# A minibinder against a cyclic nucleotide-binding domain protein

The binder covers a largely hydrophobic, helical surface bordered by charged residues and the target's N-terminal segment. The target is a cyclic nucleotide-binding domain-containing protein from Alphaproteobacteria, and the binder has 64 residues in three helices. All structures and binding effects here come from model predictions, and experiments might show something different.

Target sequence: MKLPLPVDQFIRHQPRLVISQGLPVISAGIATDQAYYLMSGKAKDISASRVKKAFDAGDMISFVAFLALDSYATDVIAKTRCEVLAIPRHVIEDQWGSEDIASWVFACSMASDVVKKQNPTMVDYVK

Starting binder: VSRAELLAFLEERDPEIERVPSKREFKRLYDKIFREFLARFPSSGNIAEKYRFMRSILSQAEDF

Predicted structure:
Amino acid sequence: MKLPLPVDQFIRHQPRLVISQGLPVISAGIATDQAYYLMSGKAKDISASRVKKAFDAGDMISFVAFLALDSYATDVIAKTRCEVLAIPRHVIEDQWGSEDIASWVFACSMASDVVKKQNPTMVDYVK
Amino acid sequence: VSRAELLAFLEERDPEIERVPSKREFKRLYDKIFREFLARFPSSGNIAEKYRFMRSILSQAEDF
């Protein structure tokens, strides 16, 4: 999922993580206090019976969960060697809110509603 | 524009959202609500990228 605004404002001065093939990028249950941006490599969500959620360079990883949930719901594994940025929630909120508070509020509300509608068992974990 | 005004717009539509019986109709409804939202609360930036992003929320939430 690509952000609807330039990413260079979000990625400046963020720590870079190097993750070997087969290791977790995100583990289920980790708090959504950081967003994860895939700089290089490929990652996949392994919770689906099919490989529906593949991530490539330039993607925000599991960003709907970041918007909607208090904890990440699924494991995401490095399909290749990955370089990932961990971006604090306040950096996302401050940069997006300063450029377009309306779309930020809409995105958060929409993500919550969509997760509740499509995943009724997740209602208690939605923000 | 205040956060309270933005949230009020969305909350007014909650009953309509909850009544929708199918994922297809839910997607159509949310696309309509997003168009109405942008018309009421004009924003800066690339409109096409905002639509793409919002539609991506619909498709990617199916896999939880």
């Amino acid at each position: 999922m690509k952000l609807p605004l330039p990413v260079d404002q979000f990625i400046r001065h963020q720590p870079r993580l190097v993750i070997s093939q087969g290791l977790p990028v995100i583990s289920a249950g980790i708090a959504t206090d950081q967003a994860y941006y895939l700089m290089s490599g490929k990652a996949k969500d392994i919770s689906a019976s099919r490989v529906k959620k593949a991530f490539d360079a330039g993607d925000m990883i599991s960003f709907v969960a970041f918007l909607a949930l208090d904890s990440y719901a699924t494991d995401v594994i490095a399909k290749t060697r990955c370089e990932v940025l961990a971006i604090p929630r306040h950096v996302i909120e401050d940069q997006w809110g300063s450029e377009d508070i309306a779309s930020w509020v809409f995105a958060c509300s929409m993500a919550s509603d969509v997760v509740k509608k499509q995943n009724p068992t997740m209602v208690d974990y939605v923000k | 524009v205040s956060r309270a005004e933005l949230l009020a717009f969305l909350e007014e539509r909650d009953p309509e959202i909850e009544r929708v019986p199918s994922k297809r109709e839910f997607k159509r409804l949310y696309d309509k609500i997003f168009r109405e939202f942008l018309a009421r609360f004009p924003s800066s930036g690339n409109i096409a990228e905002k639509y793409r992003f919002m539609r991506s929320i619909l498709s990617q939430a199916e896999d939880f």

Each round mutates the incumbent, the best design so far, and is compared with it. Mutations always refer to the binder.

## Helix 3 and its neighbours

Round 1 combines I57V and Q60M in helix 3, and predicted affinity is lower. Binder Ile57 lies against target Val64, Ala107, Met110, Ala111 and Val114; the shorter valine gives up Ala107 and Val114 while reaching Met1. Binder Met60 still touches target Met1 but lacks the glutamine's backbone hydrogen bond to Lys53. Either change could be responsible.

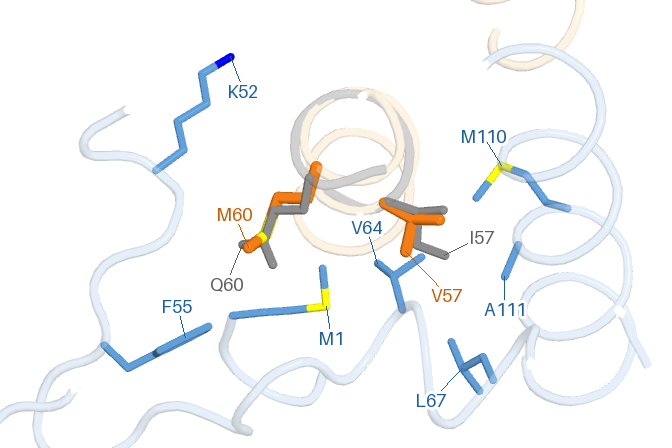
I57V and Q60M near target Met1, Val64 and Met110, with old side chains gray, new ones orange and target residues blue. Each close-up shows one of several predicted models, with close polar atoms joined by dashes; the description keeps to bonds found in a majority of the models.

Round 2 pairs Y30F in helix 2 with I57V, for a large predicted loss. Without the tyrosine hydroxyl, binder Phe30 keeps target Phe106 and Met110 but cannot hydrogen-bond to Asp113. Binder Val57 now misses target Met110 as well as Ala107 and Val114. Thinner packing on this helix may contribute, though neither mutation is isolated.

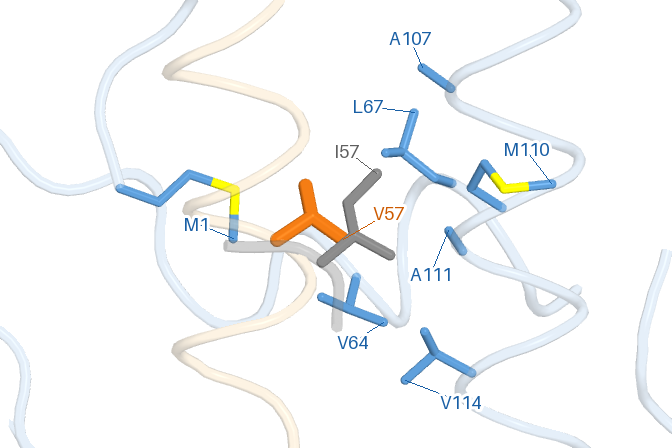
I57V among target Val64, Ala107, Met110 and Val114.

In round 3, S44A is predicted to be harmless. Binder Ser44, in the loop before helix 3, hydrogen-bonds to the backbone of target Glu99, whereas alanine only grazes Asp100. That bond appears dispensable, and the starting design remains the incumbent.

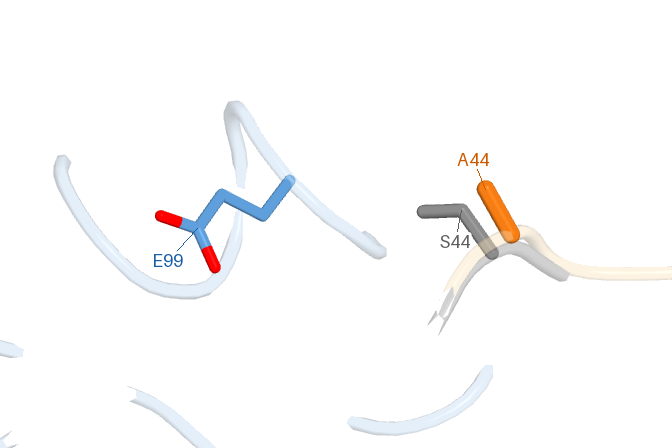
S44A beside target Glu99.

Round 4 introduces I57W and L58Q, which are predicted to be very harmful. Binder Trp57 retains most of the isoleucine's partners, but Gln58 leaves target Met110 and Val114, which the leucine covered. Binder Phe53 also loses target Leu3 and Phe63. Crowding by tryptophan and a polar amide beside a hydrophobic surface are both plausible causes.

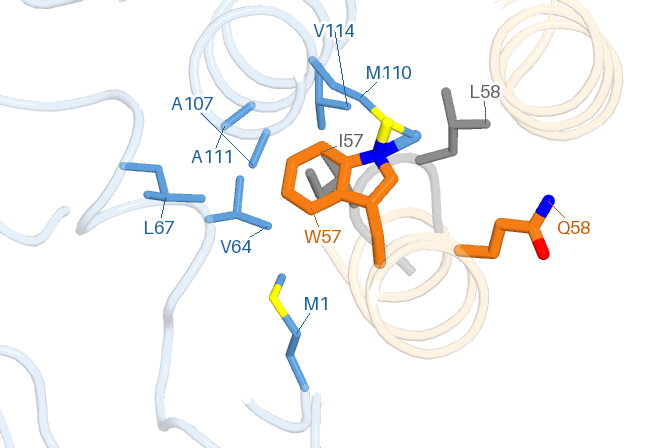
I57W and L58Q near target Val64, Met110 and Val114.

## The C-terminal end and the adjoining helix

E62F, in round 5, brings a predicted loss. Binder Glu62, just past helix 3, makes a backbone hydrogen bond to target Gln118, which the phenylalanine only brushes. Binder Gln60 and Ala61 also lose their backbone bonds to target Lys53 and Asn119, suggesting that the ring disturbs how the tail sits.

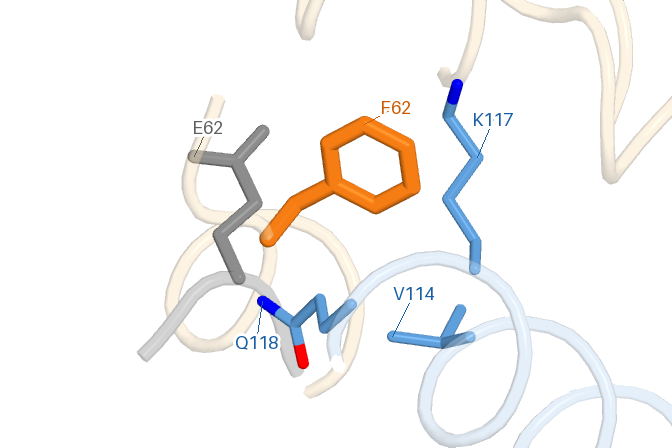
E62F near target Val114, Lys117 and Gln118.

Round 6 makes M54L in helix 3, and predicted affinity falls. Leucine preserves the methionine's contacts with target Phe106, Ala107 and Met110 but not Ser103. A flexible, unbranched side chain may fit this spot better.

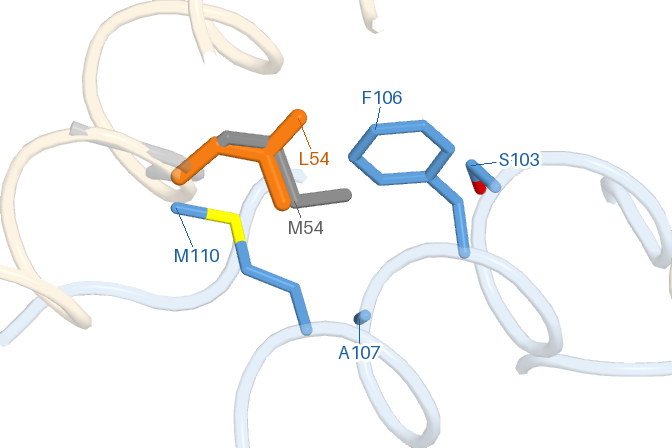
M54L against target Ser103, Phe106, Ala107 and Met110.

Round 7 tries E62Y, with much lower predicted affinity. The tyrosine rests on target Gln118 in place of the backbone bond, and the whole binder shifts, breaking the hydrogen bond from its Tyr30 to target Asp113. Together with E62F, this suggests that aromatic rings suit this polar edge poorly.

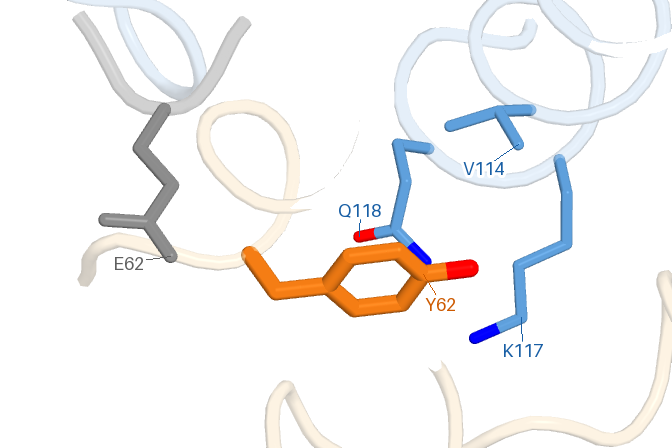
E62Y near target Lys117 and Gln118, with the old binder laid onto the new pose.

In round 8, A61G is predicted to be helpful. This residue at the end of helix 3 gives up its contact with target Val114 but keeps its backbone bond to Asn119. Binder Asp63 gains hydrogen bonds to target Ser49, Val51 and Asn119. Glycine allows backbone angles that alanine disfavors, which may let the tail settle. The A61G design becomes the incumbent.

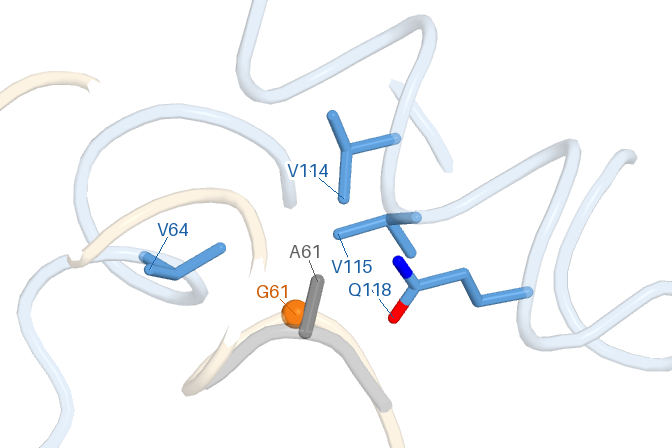
A61G near target Val64, Val114, Val115 and Gln118.

## Along helix 3

Round 9 combines E49R and F53V, giving a large predicted loss. Binder Phe53 fills a pocket formed by target Met1, Leu3, Pro4, Phe63 and Trp96, of which valine reaches only Pro4. Binder Arg49 leans on that proline more than the glutamate did. The emptied pocket is the likelier cause, though the pair is not separated.

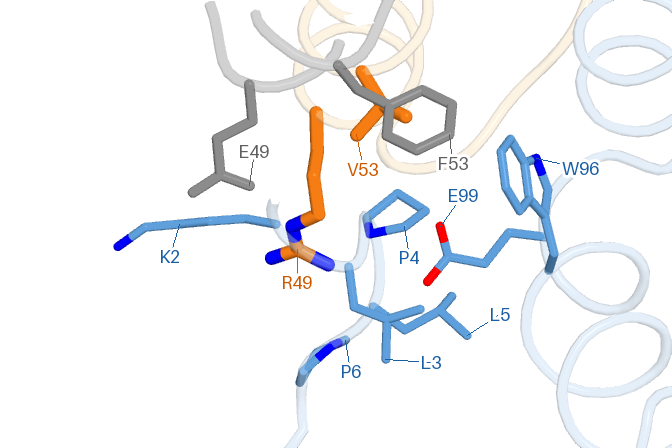
F53V and E49R near target Leu3, Pro4 and Trp96.

Round 10 brings S44A and Q60E, and predicted affinity is far lower. Binder position 44 only grazes target Asp100 with either residue. Binder Glu60 touches target Met1, Lys53 and Val64 but loses the backbone bond to Lys53, and Glu62 loses its own bonds to target Lys53 and Gln118. Since S44A alone was harmless in the starting design, suspicion falls on the new charge at position 60.

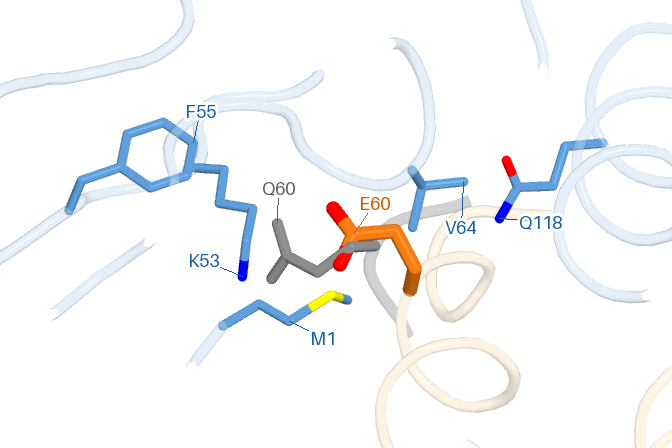
Q60E among target Met1, Lys53, Val64 and Gln118.

K50P and F53V, in round 11, are predicted to be strongly harmful. Proline trades binder Lys50's salt bridge with target Asp100 for contact with Ser103, and may also strain helix 3. Binder Val53 touches only target Trp96 and Ala107, again leaving much of the pocket unfilled.

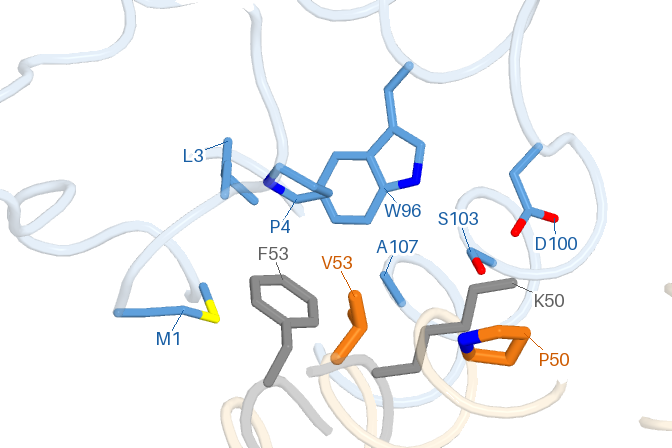
F53V and K50P near target Pro4, Trp96, Asp100 and Ser103.

## Helices 1 and 2

Round 12 makes L10H and E49F, a large predicted loss. In the incumbent, Leu10 of helix 1 lies on target Phe106 and Ser109, while Glu49 is only just in reach of Pro4. The variant cannot be placed on the target with confidence, so its contacts are unknown. A polar histidine might disrupt the hydrophobic packing.

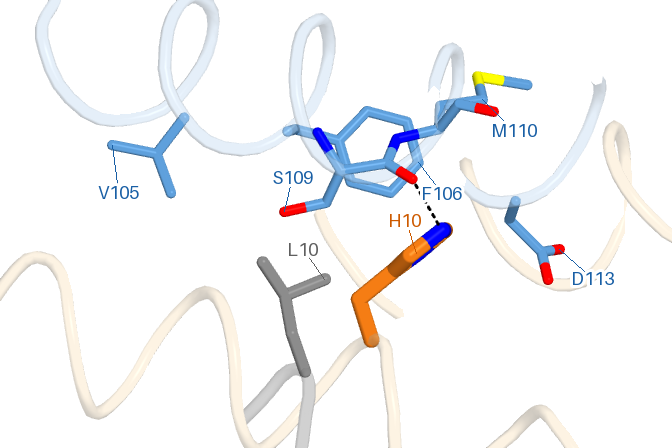
L10H near target Val105, Phe106 and Ser109.

With Y30K and M54L in round 13, predicted affinity drops sharply. Binder Lys30 forms a salt bridge with target Asp113 and keeps Met110, but loses Phe106. Binder Leu54 has the same partners as the methionine. M54L was already unfavorable alone, so the lysine's share is unclear, but the salt bridge does not rescue the pair.

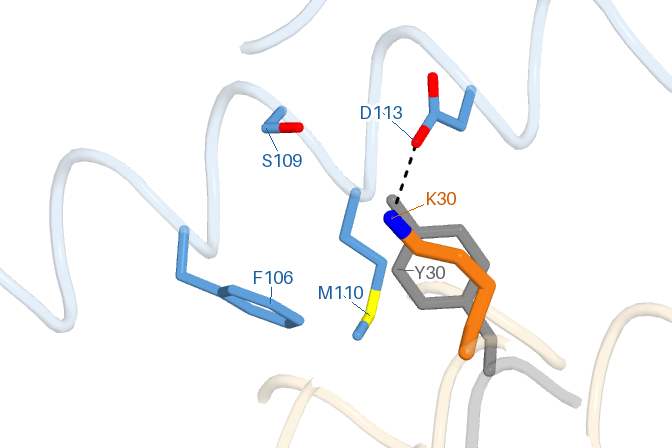
Y30K near target Phe106, Met110 and Asp113.

Round 14 tests R3L and Y30M, which together are predicted to be harmless, and the incumbent stays. Binder Leu3 makes less contact with target Val105 than the arginine did. Binder Met30 keeps only target Met110, losing Phe106 and the bond to Asp113. That hydrogen bond therefore seems nonessential, at least in this pairing.

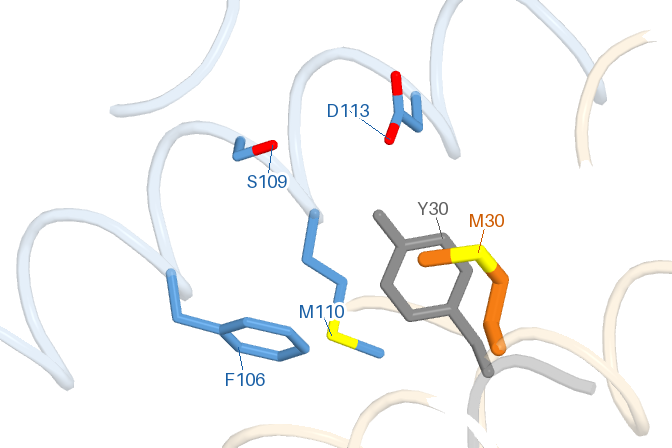
Y30M near target Phe106, Met110 and Asp113.

## The tail and the helical faces

Round 15 combines K27R and G61A, for a predicted loss. Binder Lys27 in helix 2 skims target Gln118, and arginine finds no stable partner. Binder Ala61 regains target Val114 and keeps its bond to Asn119. The result agrees with the preference for glycine in round 8, although K27R may contribute.

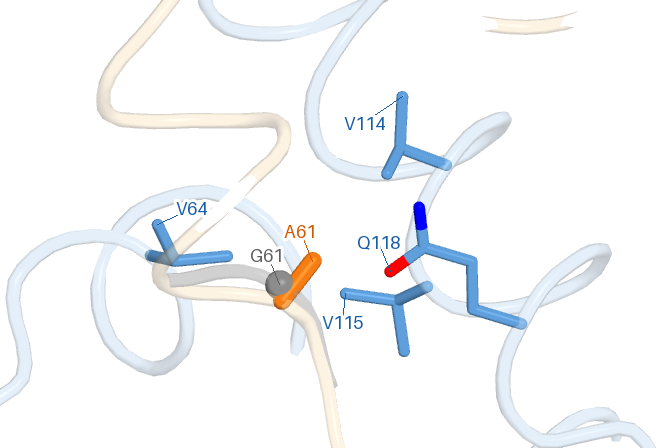
G61A near target Val64, Val114 and Gln118.

L6V and E62D, in round 16, yield a predicted gain. Binder Val6 in helix 1 stays on target Ala102 and Val105 but releases Ile101. The shorter Asp62 keeps the glutamate's backbone bonds to target Lys53 and Gln118 and adds a salt bridge with Arg50. That bridge is a plausible source of the gain, but neither mutation is tested alone. Both join A61G in the new incumbent.

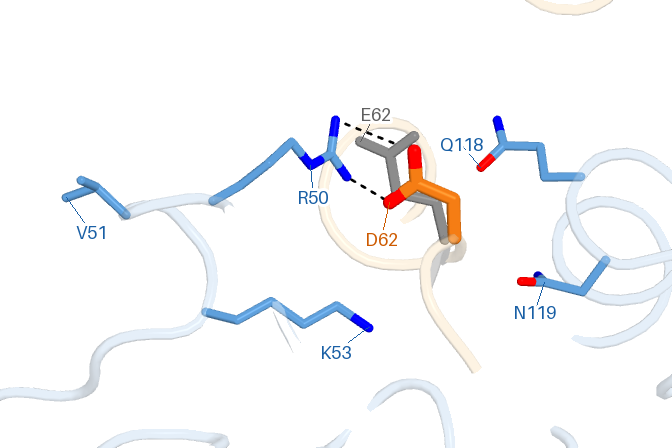
E62D among target Arg50, Lys53, Gln118 and Asn119.

Round 17 introduces F53L and M54Q, and predicted affinity is much lower. Binder Leu53 keeps target Met1, Pro4 and Trp96 but no longer reaches Leu3 or Phe63. Binder Gln54 touches target Met110, as the methionine did, but brings a polar group to a hydrophobic patch. Both could weaken the packing.

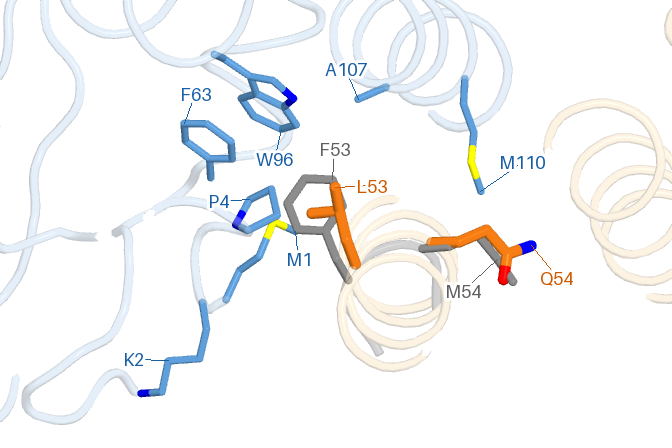
F53L and M54Q near target Pro4, Phe63, Trp96 and Met110.

In round 18, I57L and Q60P are predicted to be very harmful. Binder Leu57 holds target Met110 and gains Met1 but loses Ala111 and Val114. Binder Pro60 abandons target Met1 and the glutamine's hydrogen bonds to Lys52 and Lys53. Proline has no backbone NH and may distort the end of the helix.

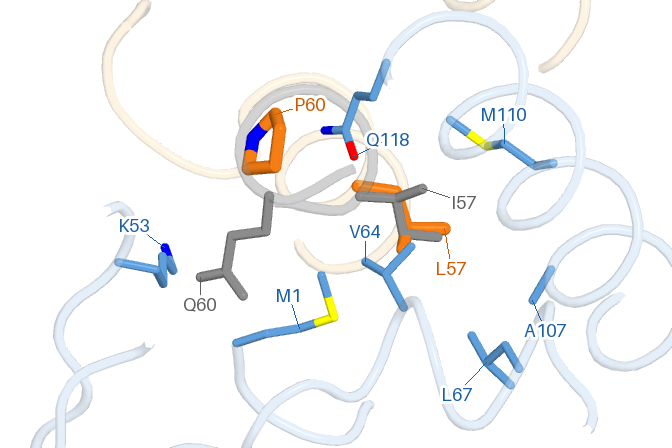
I57L and Q60P near target Met1, Lys53, Val64 and Met110.

Round 19 pairs R3K with F41L, producing a large predicted loss. In the incumbent, Arg3 lies on target Ile101 and Val105, and the loop residue Phe41 on Ala102. No reliable placement emerges for the variant, so contacts cannot explain why such conservative changes fare so badly.

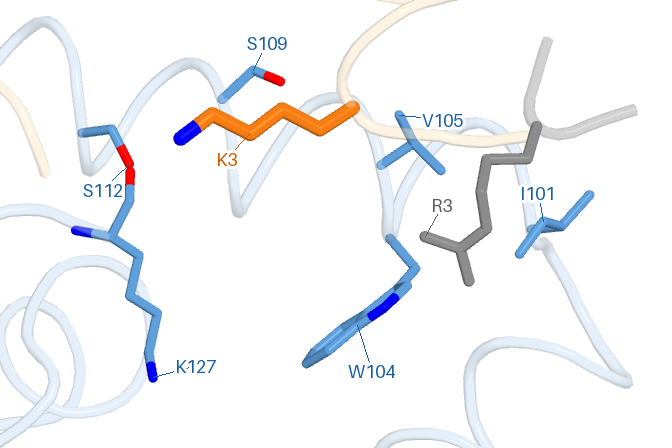
R3K near target Ile101, Trp104 and Val105, with the variant laid onto the earlier design's pose.

## The interface as a whole

The best design is the incumbent from round 16, carrying L6V, A61G and E62D. Its predicted affinity is far higher than that of the starting design, and its interface is modelled with confidence.

Final binder: VSRAEVLAFLEERDPEIERVPSKREFKRLYDKIFREFLARFPSSGNIAEKYRFMRSILSQGDDF

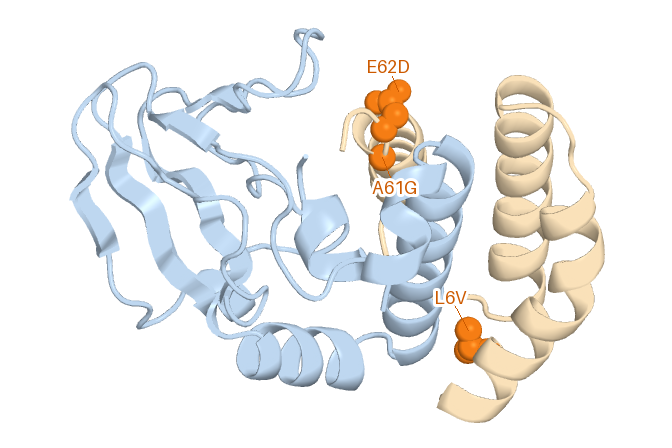
The final complex, with the target pale blue, the binder pale orange and side chains that differ from the start as orange spheres.

The predictions favor close hydrophobic packing along helix 3: binder Phe53 in the pocket around target Leu3, Phe63 and Trp96, Met54 and Leu58 on target Met110, and Ile57 reaching Ala111 and Val114. Every variant altering these binder positions shows a predicted loss, though only M54L is tested alone. Binder Leu10, Tyr30, Ile33, Phe34 and Phe37 surround target Phe106, and position 30 accepts methionine alongside R3L. Binder Lys50 pairs with target Asp100, and Phe64, never varied, nestles against target Val64, Leu69 and Val115.

At the polar edge, the predictions favor binder Gln60 for its hydrogen bonds, glycine at 61, and a short acidic residue at 62 facing target Arg50, with backbone bonds to target Lys53, Gln118 and Asn119 preserved. They argue against aromatic rings at 62 and, less directly, against smaller side chains at 53, polar residues on the hydrophobic face and prolines in helix 3.